Mutating a minibinder against a Franconibacter helveticus lipoprotein

The target was a putative T6SS immunity periplasmic lipoprotein from Franconibacter helveticus.

Target sequence: MKKYFLPFFVLLLAGCPSGDRINLSTADVKLTDGKLCVYVKEKLLLASENILRISIWSYEEQKNIYEKTHTDSSPVLKANRCLPDLDDVNFSHGYSYSVTISTPLHSYVTPEFQAVNTAHGFALSKREN

Starting minibinder sequence: DPQLYEIQINFNKNVEYLFRKFVEGEISLEEFEERLERIVEVYLRRRRGRLEYLEREAIRTGRLAEFIAMLLQ

The predicted pose of the binder on its target:
Amino acid sequence: MKKYFLPFFVLLLAGCPSGDRINLSTADVKLTDGKLCVYVKEKLLLASENILRISIWSYEEQKNIYEKTHTDSSPVLKANRCLPDLDDVNFSHGYSYSVTISTPLHSYVTPEFQAVNTAHGFALSKREN
Amino acid sequence: DPQLYEIQINFNKNVEYLFRKFVEGEISLEEFEERLERIVEVYLRRRRGRLEYLEREAIRTGRLAEFIAMLLQ
Repeated sequence: MKKYFLPFFVLLLAGCPSGDRINLSTADVKLTDGKLCVYVKEKLLLASENILRISIWSYEEQKNIYEKTHTDSSPVLKANRCLPDLDDVNFSHGYSYSVTISTPLHSYVTPEFQAVNTAHGFALSKREN
Repeated sequence: DPQLYEIQINFNKNVEYLFRKFVEGEISLEEFEERLERIVEVYLRRRRGRLEYLEREAIRTGRLAEFIAMLLQ
């Protein structure tokens, strides 16, 4: 009995509408020179704002494997530009991740992507929605 | 607070990710339930931890009324 209602209860929560979609947009990922590039497409940049925080969430480890909060000077989030300073982040083969870029008024979140070691080097596999 | 918002977004995406794996047959119902319990536990722990930090900072800086107002939203 209890196990039936737990998945049902979660489905109801996941189906509840969020009332504030203007605060959330999408970022994307790609490889540039064999390294992770996180960026926001021009159409999806909601405002010209400074970056307050960048974090990388691991679905398997259930924690951030990277986080940086800007307290003094904050870079400006620019459309179609790779975020700086992600070169030293270590991804585990086969693990899935998501990146969140936080500005004062908005959040930009990538789709989940899987890190893969191939014969030709590091690669990313994105989940299509 | 950007981090509270991030914690909520991560939770929503974790549940969606797990549910998709279940619907696509990649995990069993038992594994879905076990992993979902962990996702909920992690969410509650992160949210409580962040709120405790914000409370301590509000007390330290004399801004407790602002912290309480944020909680009542």

All structures and binding outcomes described here were computed by a predictive model, and none was measured in an experiment.

The first candidate carried Ile9Thr and was predicted to bind far worse than the starting design, which served as the baseline. Ile9, in the binder's first helix, had rested against target Val109. Threonine keeps the branched shape but is smaller and more polar, and with it the calculation found no reliable binding arrangement. This suggested that the site needed a nonpolar side chain.

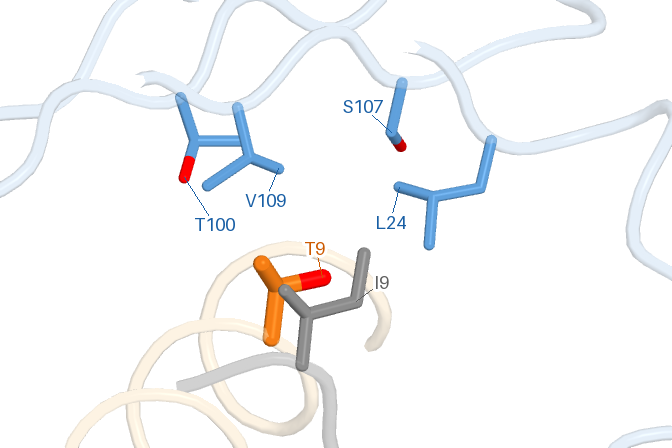
Ile9Thr laid onto the baseline pose, with the old side chain in gray, the new one in orange and target Leu24, Thr100, Ser107 and Val109 in blue. The close-ups each come from a single predicted structure, whose polar contacts are dashed; the description keeps to bonds found in a majority of the models.

Val42Gln, in the second helix, was strongly disfavored by the calculation. Valine had only grazed target Trp57 and Gln62, whereas glutamine made a hydrogen bond to the Gln62 backbone. On the first helix, however, binder Lys13, Asn14 and Tyr17 lost their packing against target Val109, Tyr59 and Ser96, respectively. The new bond apparently came at the cost of a poorer fit elsewhere.

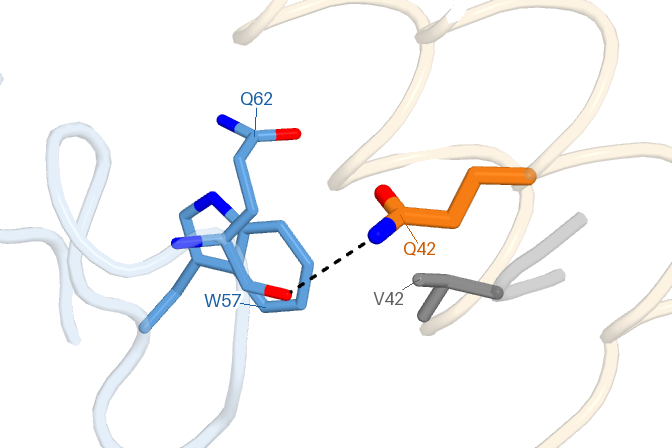
Val42Gln beside target Trp57 and Gln62.

A candidate combining Glu6Tyr and Arg38Asn was predicted to bind much worse. Glu6, in the first helix, had formed a salt bridge with target Arg53 and hydrogen bonds to Ser55 and Asn64, while Arg38, in the second, brushed target Gln62. The mutated binder could not be placed with confidence. A bulky, neutral ring may have suited that polar site poorly, but the two mutations were not tested separately.

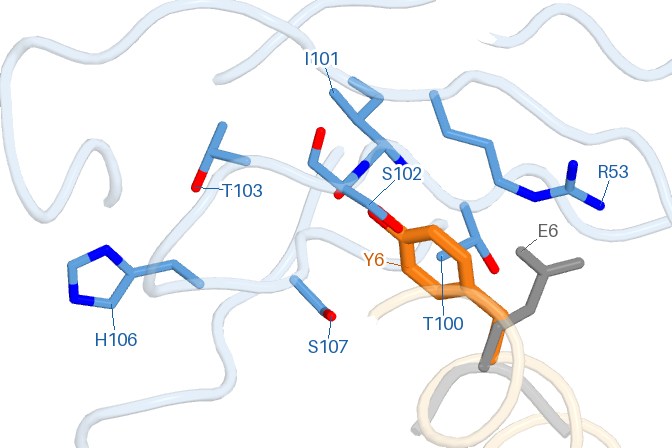
Glu6Tyr overlaid on the baseline pose near target Arg53, Thr100, Ser102 and Ser107.

With Asn14Arg, in the first helix, predicted binding was far worse. The compact asparagine had hydrogen-bonded to target Trp57 and Gln62 and nestled against Trp57 and Tyr59. Arginine gave no dependable model of the complex, perhaps because its long, charged side chain could not fit so close to those rings.

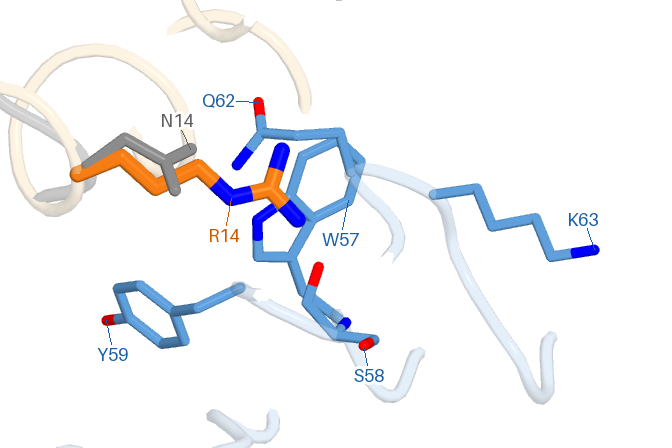
Asn14Arg superimposed on the baseline pose among target Trp57, Tyr59, Gln62 and Lys63.

The neighboring mutation Lys13Tyr was heavily disfavored. Lysine had lain against target Val109, a contact that its flexible hydrocarbon stem can make despite the charged tip. No convincing complex emerged with tyrosine, whose broad, rigid ring may have been unable to follow the same path.

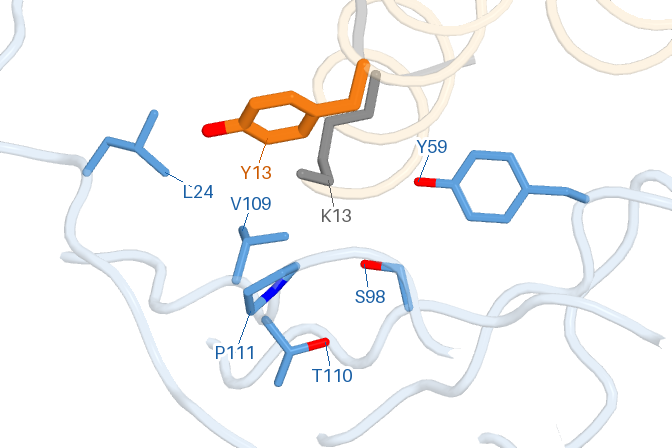
Lys13Tyr laid onto the baseline pose near target Tyr59, Ser98, Val109 and Thr110.

Lys13Glu together with Glu24Pro was predicted to bind far worse, and the binder's position became uncertain. The first mutation reversed the charge beside target Val109. The second removed a salt bridge to target Arg127 and put proline, which lacks the backbone hydrogen used in helical bonding, into the first helix. Either could have been responsible.

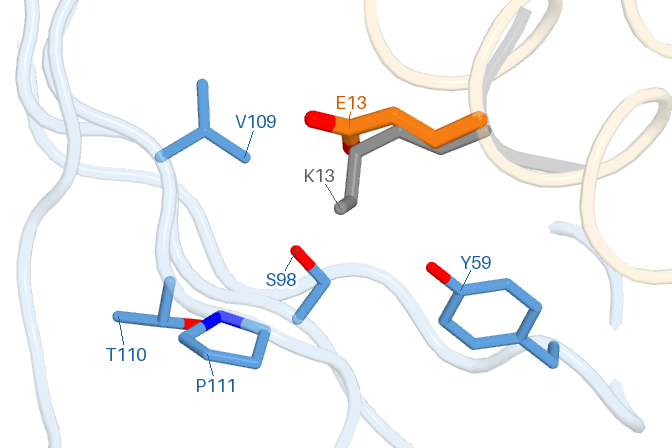
Lys13Glu overlaid on the baseline pose near target Tyr59, Val109, Thr110 and Pro111.

Arg20Ala was disfavored by a wide margin. This first-helix arginine had made a salt bridge with target Glu112 and leaned against target Arg127, despite their shared positive charge. Arginines can stack through their flat ends, particularly with an acidic group nearby. Alanine offers neither that surface nor the charge, which may explain why no reliable complex was found.

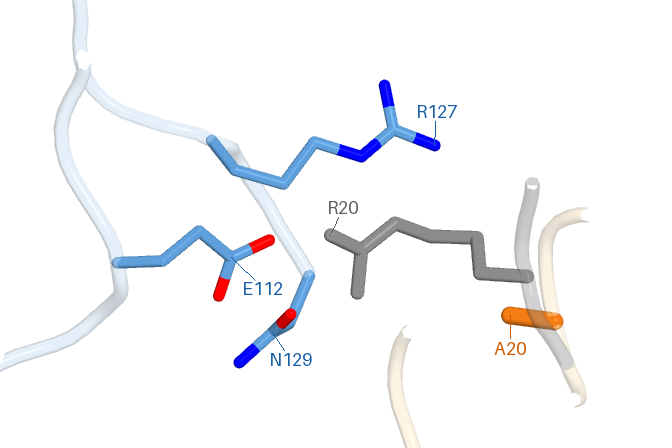
Arg20Ala superimposed on the baseline pose with target Glu112, Arg127 and Asn129.

The Glu6Ser candidate was predicted to bind about as well as the baseline and was not adopted. Its binder sat on the target in a different way. In place of glutamate's bonds to target Arg53, Ser55 and Asn64, serine touched target Val109 and hydrogen-bonded to the Thr110 backbone. The tie therefore did not show that serine could do glutamate's job, since the comparison was between different interfaces.

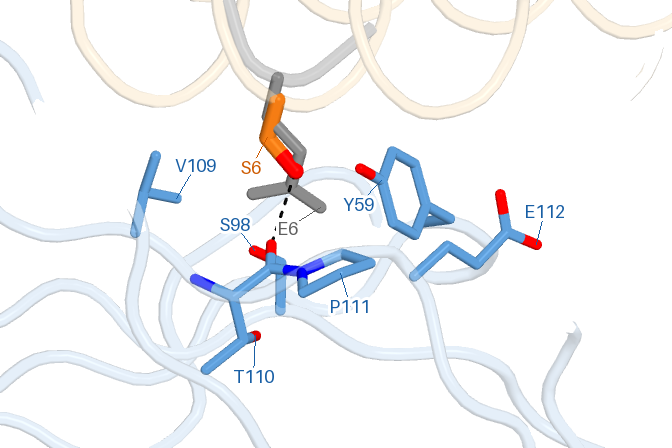
Glu6Ser, with the old binder laid onto the new pose, near target Tyr59, Val109, Thr110 and Glu112.

Pairing Asn10Lys with Glu33Lys gave a candidate that the calculation strongly disfavored. Asn10, in the first helix, had sat against target Trp57, while Glu33, in the second, only skimmed target Lys3 and Tyr4. The new binder had no well-defined placement. Crowding at the tryptophan and repulsion near the target lysine were both plausible causes. The starting design remained the baseline.

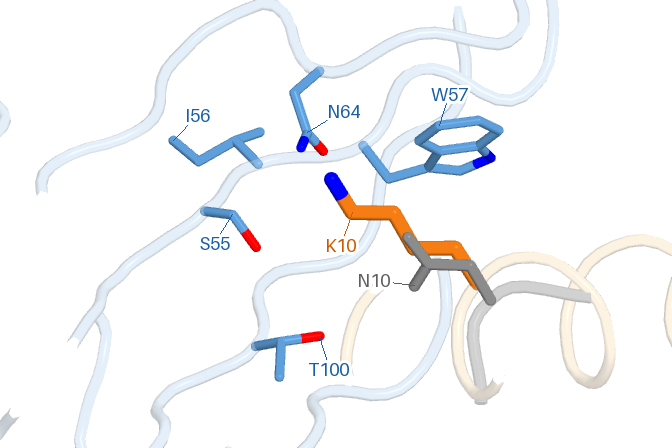
Asn10Lys laid onto the baseline pose near target Ser55, Trp57, Asn64 and Thr100.

Tyr5Phe and Glu16Ala, both in the first helix, were together predicted to bind better, and both were carried into a new baseline. Tyr5 had contacted target Ser107. Phenylalanine, which lacks the hydroxyl, kept that contact and also met the nonpolar target residues Pro17, Ile22 and Leu24. Position 16 had no persistent target contact before or after.

Elsewhere, binder Ile9 shifted from target Val109 to Leu24, binder Gln8 gained a hydrogen bond to the backbone of target Leu13, and binder Phe11 settled against that same leucine. Broader nonpolar packing may have helped, as may alanine's preference for helices, so neither mutation could be credited alone.

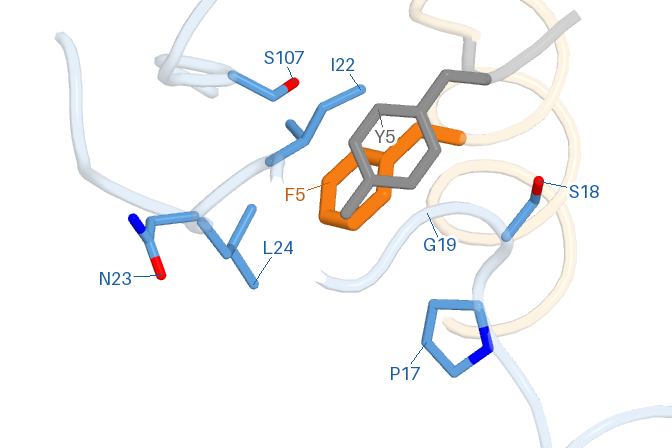
Tyr5Phe among target Pro17, Ile22, Leu24 and Ser107.

Glu6Lys with Gln73Asn was predicted to bind far worse than this new baseline. Glu6 had still been bonded to target Arg53, Ser55 and Asn64, whereas Gln73, in the binder's terminal loop, made only glancing contact with target Gly19 and Asp20. No trustworthy arrangement was found for the pair. Placing a positive charge where glutamate had met Arg53 was the likelier cause, although it was not isolated.

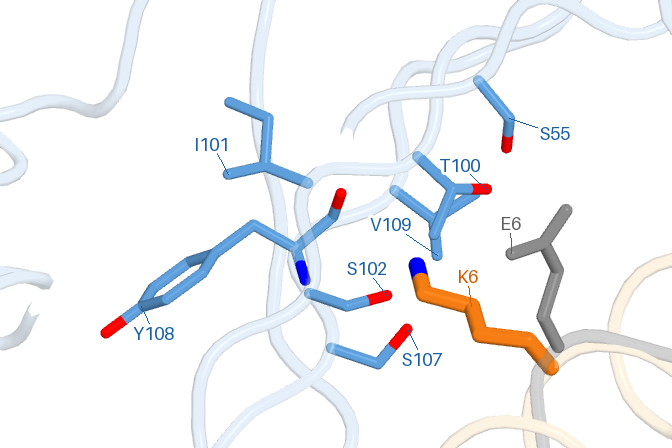
Glu6Lys overlaid on the baseline pose near target Ser55, Thr100, Ser102 and Ser107.

Phe11Tyr, in the first helix, was neither favored nor disfavored, so phenylalanine stayed. Both rings lay against target Leu13 and Ala14, and tyrosine added a hydrogen bond to the backbone of target Val10. A polar group gives up bonds to water when it enters an interface, which may be why the addition brought no clear gain.

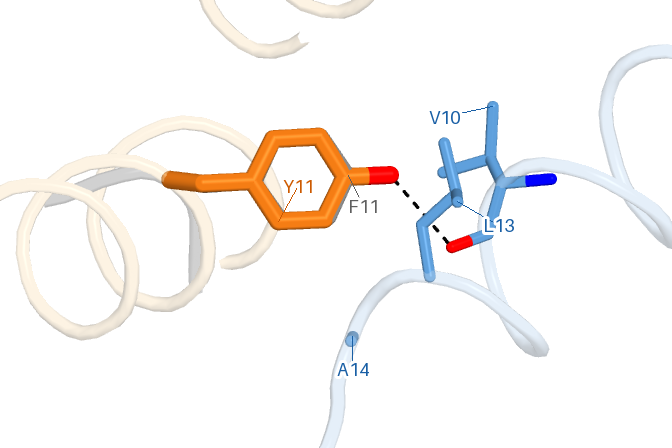
Phe11Tyr beside target Val10, Leu13 and Ala14.

At the same position, Phe11Met was predicted to bind much worse, leaving the binder without a reliable placement. Methionine is nonpolar too, but narrower and more flexible. Taken with the tyrosine result, this suggested that the helical target surface at Leu13 and Ala14 preferred a flat aromatic ring.

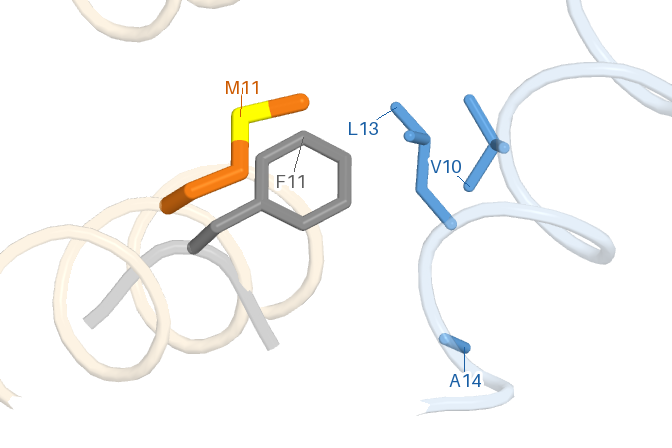
Phe11Met with target Val10, Leu13 and Ala14.

Glu34Arg, in the second helix, left predicted binding about the same and was not kept. Neither side chain engaged the target consistently, which probably explained why reversing the charge mattered so little. Binder Val40 lost a contact with target Leu13 at no evident cost.

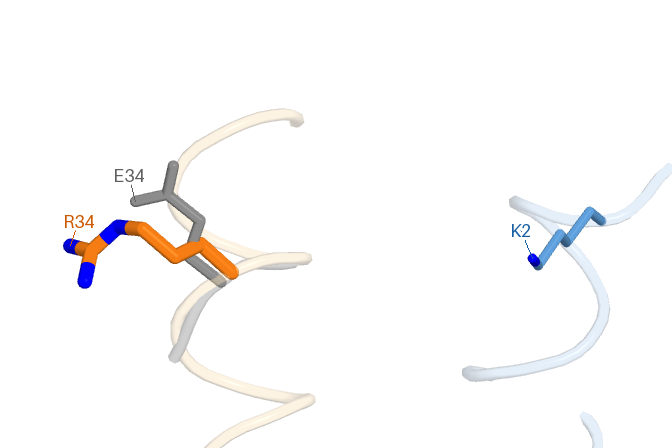
Glu34Arg shown with target Lys2.

The candidate carrying Tyr17Leu and Arg20His was strongly disfavored. Tyr17, in the first helix, had rested against target Tyr59 and Glu112 and hydrogen-bonded to Ser96, while Arg20 lay alongside target Arg127. Leucine has neither the ring nor the hydroxyl, and histidine lacks arginine's reach. The modelled complex was too uncertain to show new contacts, and either loss might have sufficed.

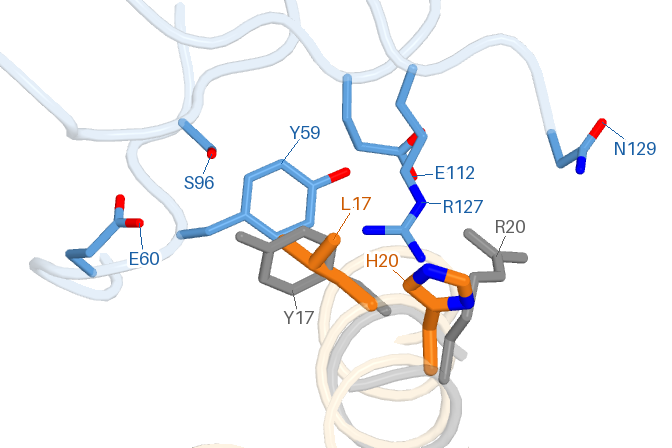
Tyr17Leu and Arg20His laid onto the baseline pose near target Tyr59, Ser96, Glu112 and Arg127.

Phe5Tyr combined with Lys13Arg came out level with the baseline in the calculation, and neither was retained. The restored tyrosine kept contact with target Ile22 and Ser107, but traded packing against Pro17 and Leu24 for a hydrogen bond to the Leu24 backbone. Arginine preserved lysine's contact with target Val109 and its hydrogen bond to the Thr110 backbone, and added a salt bridge to Glu112. Binder Val40 parted from target Leu13. The mutations may each have been neutral or may have offset one another, so an advantage for phenylalanine remained unproven.

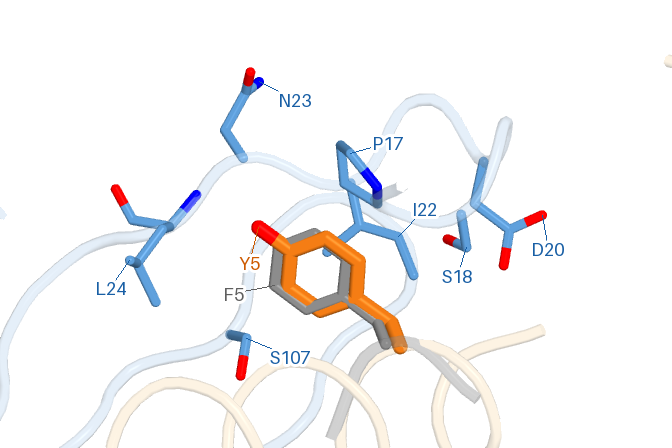
Phe5Tyr among target Pro17, Ile22, Leu24 and Ser107.

Arg20Asn was predicted to bind far worse and yielded no dependable complex. In this baseline, Arg20 lay against target Arg127 without the earlier salt bridge to Glu112, so loss of that bridge could not be the general explanation. Alanine, histidine and asparagine all lack arginine's length and full positive charge, but the contacts did not fully account for so large an effect.

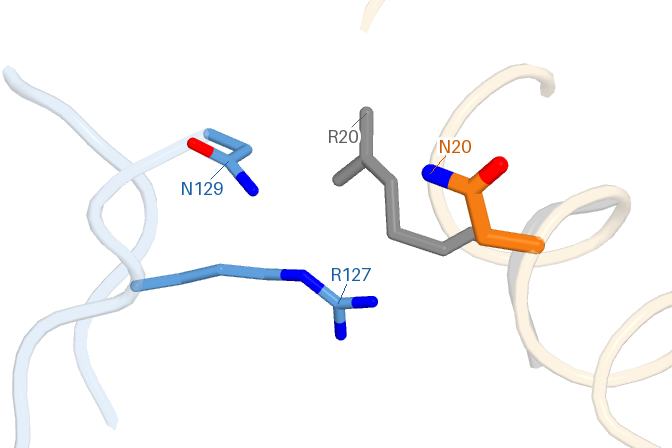
Arg20Asn superimposed on the baseline pose with target Arg127 and Asn129.

Asn14Ser was favored by the calculation and became part of the baseline. Serine kept the hydrogen bonds to target Trp57 and Gln62 while giving up asparagine's packing against Trp57 and Tyr59. Binder Lys13 now reached target Tyr59, binder Tyr17 hydrogen-bonded to target Glu60, and binder Ile39 met target Gln62. Lys13 lost its bond to the backbone of target Thr110, and binder Arg46 was no longer close to the similarly charged target Arg53. A smaller polar residue seemed to let its neighbors fit better, a reading consistent with the poor prediction for arginine here.

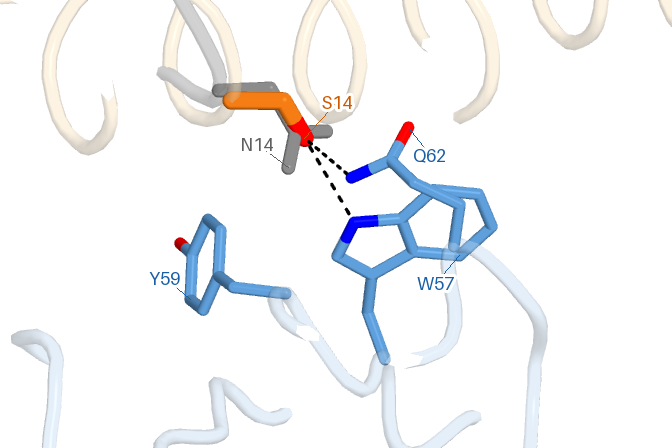
Asn14Ser beside target Trp57, Tyr59 and Gln62.

This candidate was the best design overall. It carried Tyr5Phe, Asn14Ser and Glu16Ala, and was predicted, with a confidently modelled interface, to bind far better than the starting design.

Final minibinder sequence: DPQLFEIQINFNKSVAYLFRKFVEGEISLEEFEERLERIVEVYLRRRRGRLEYLEREAIRTGRLAEFIAMLLQ

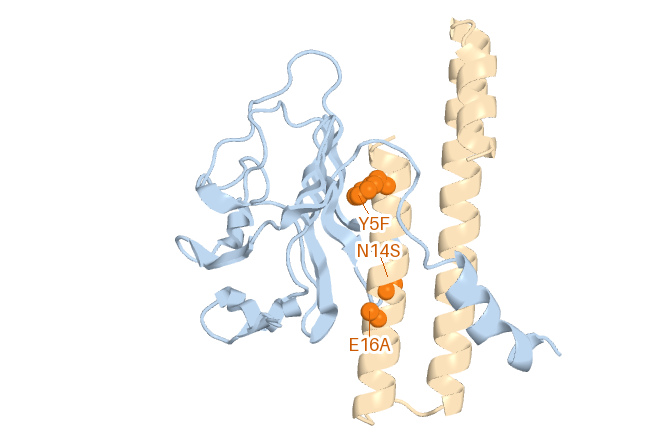
The whole final complex, with the target in pale blue, the binder in pale orange and the side chains changed by Tyr5Phe, Asn14Ser and Glu16Ala as orange spheres.

Against this target, the predictions favored a binder whose first helix carried most of the interface. Its nonpolar side chains included an aromatic ring at position 5 against target Pro17, Ile22 and Leu24, isoleucine at position 9 on the same patch, and phenylalanine or tyrosine at position 11 against target Leu13 and Ala14. Alanine at position 16 made no steady contact and was favored as part of a pair with Phe5.

Among the binder's polar positions, the clearest preference was for a small hydrogen-bonding residue, serine, at 14, facing target Trp57 and Gln62. Glutamate at 6 suited target Arg53, Ser55 and Asn64, and serine matched it only in another pose. Long, positive side chains suited position 13, over target Val109, and position 20, near target Glu112 and Arg127. Binder Asn10 and Tyr17 covered target Trp57 and Tyr59 and appeared worth keeping, though each was changed only alongside another mutation.

The predictions argued against threonine at binder position 9, methionine at 11, tyrosine at 13, arginine at 14, shorter residues at 20 and glutamine at 42. Less directly, they also argued against charge reversal at 6 or 13 and proline at 24. An added hydrogen bond or salt bridge was not enough to improve predicted binding, which seemed to depend more on how well the surrounding helix fitted the target.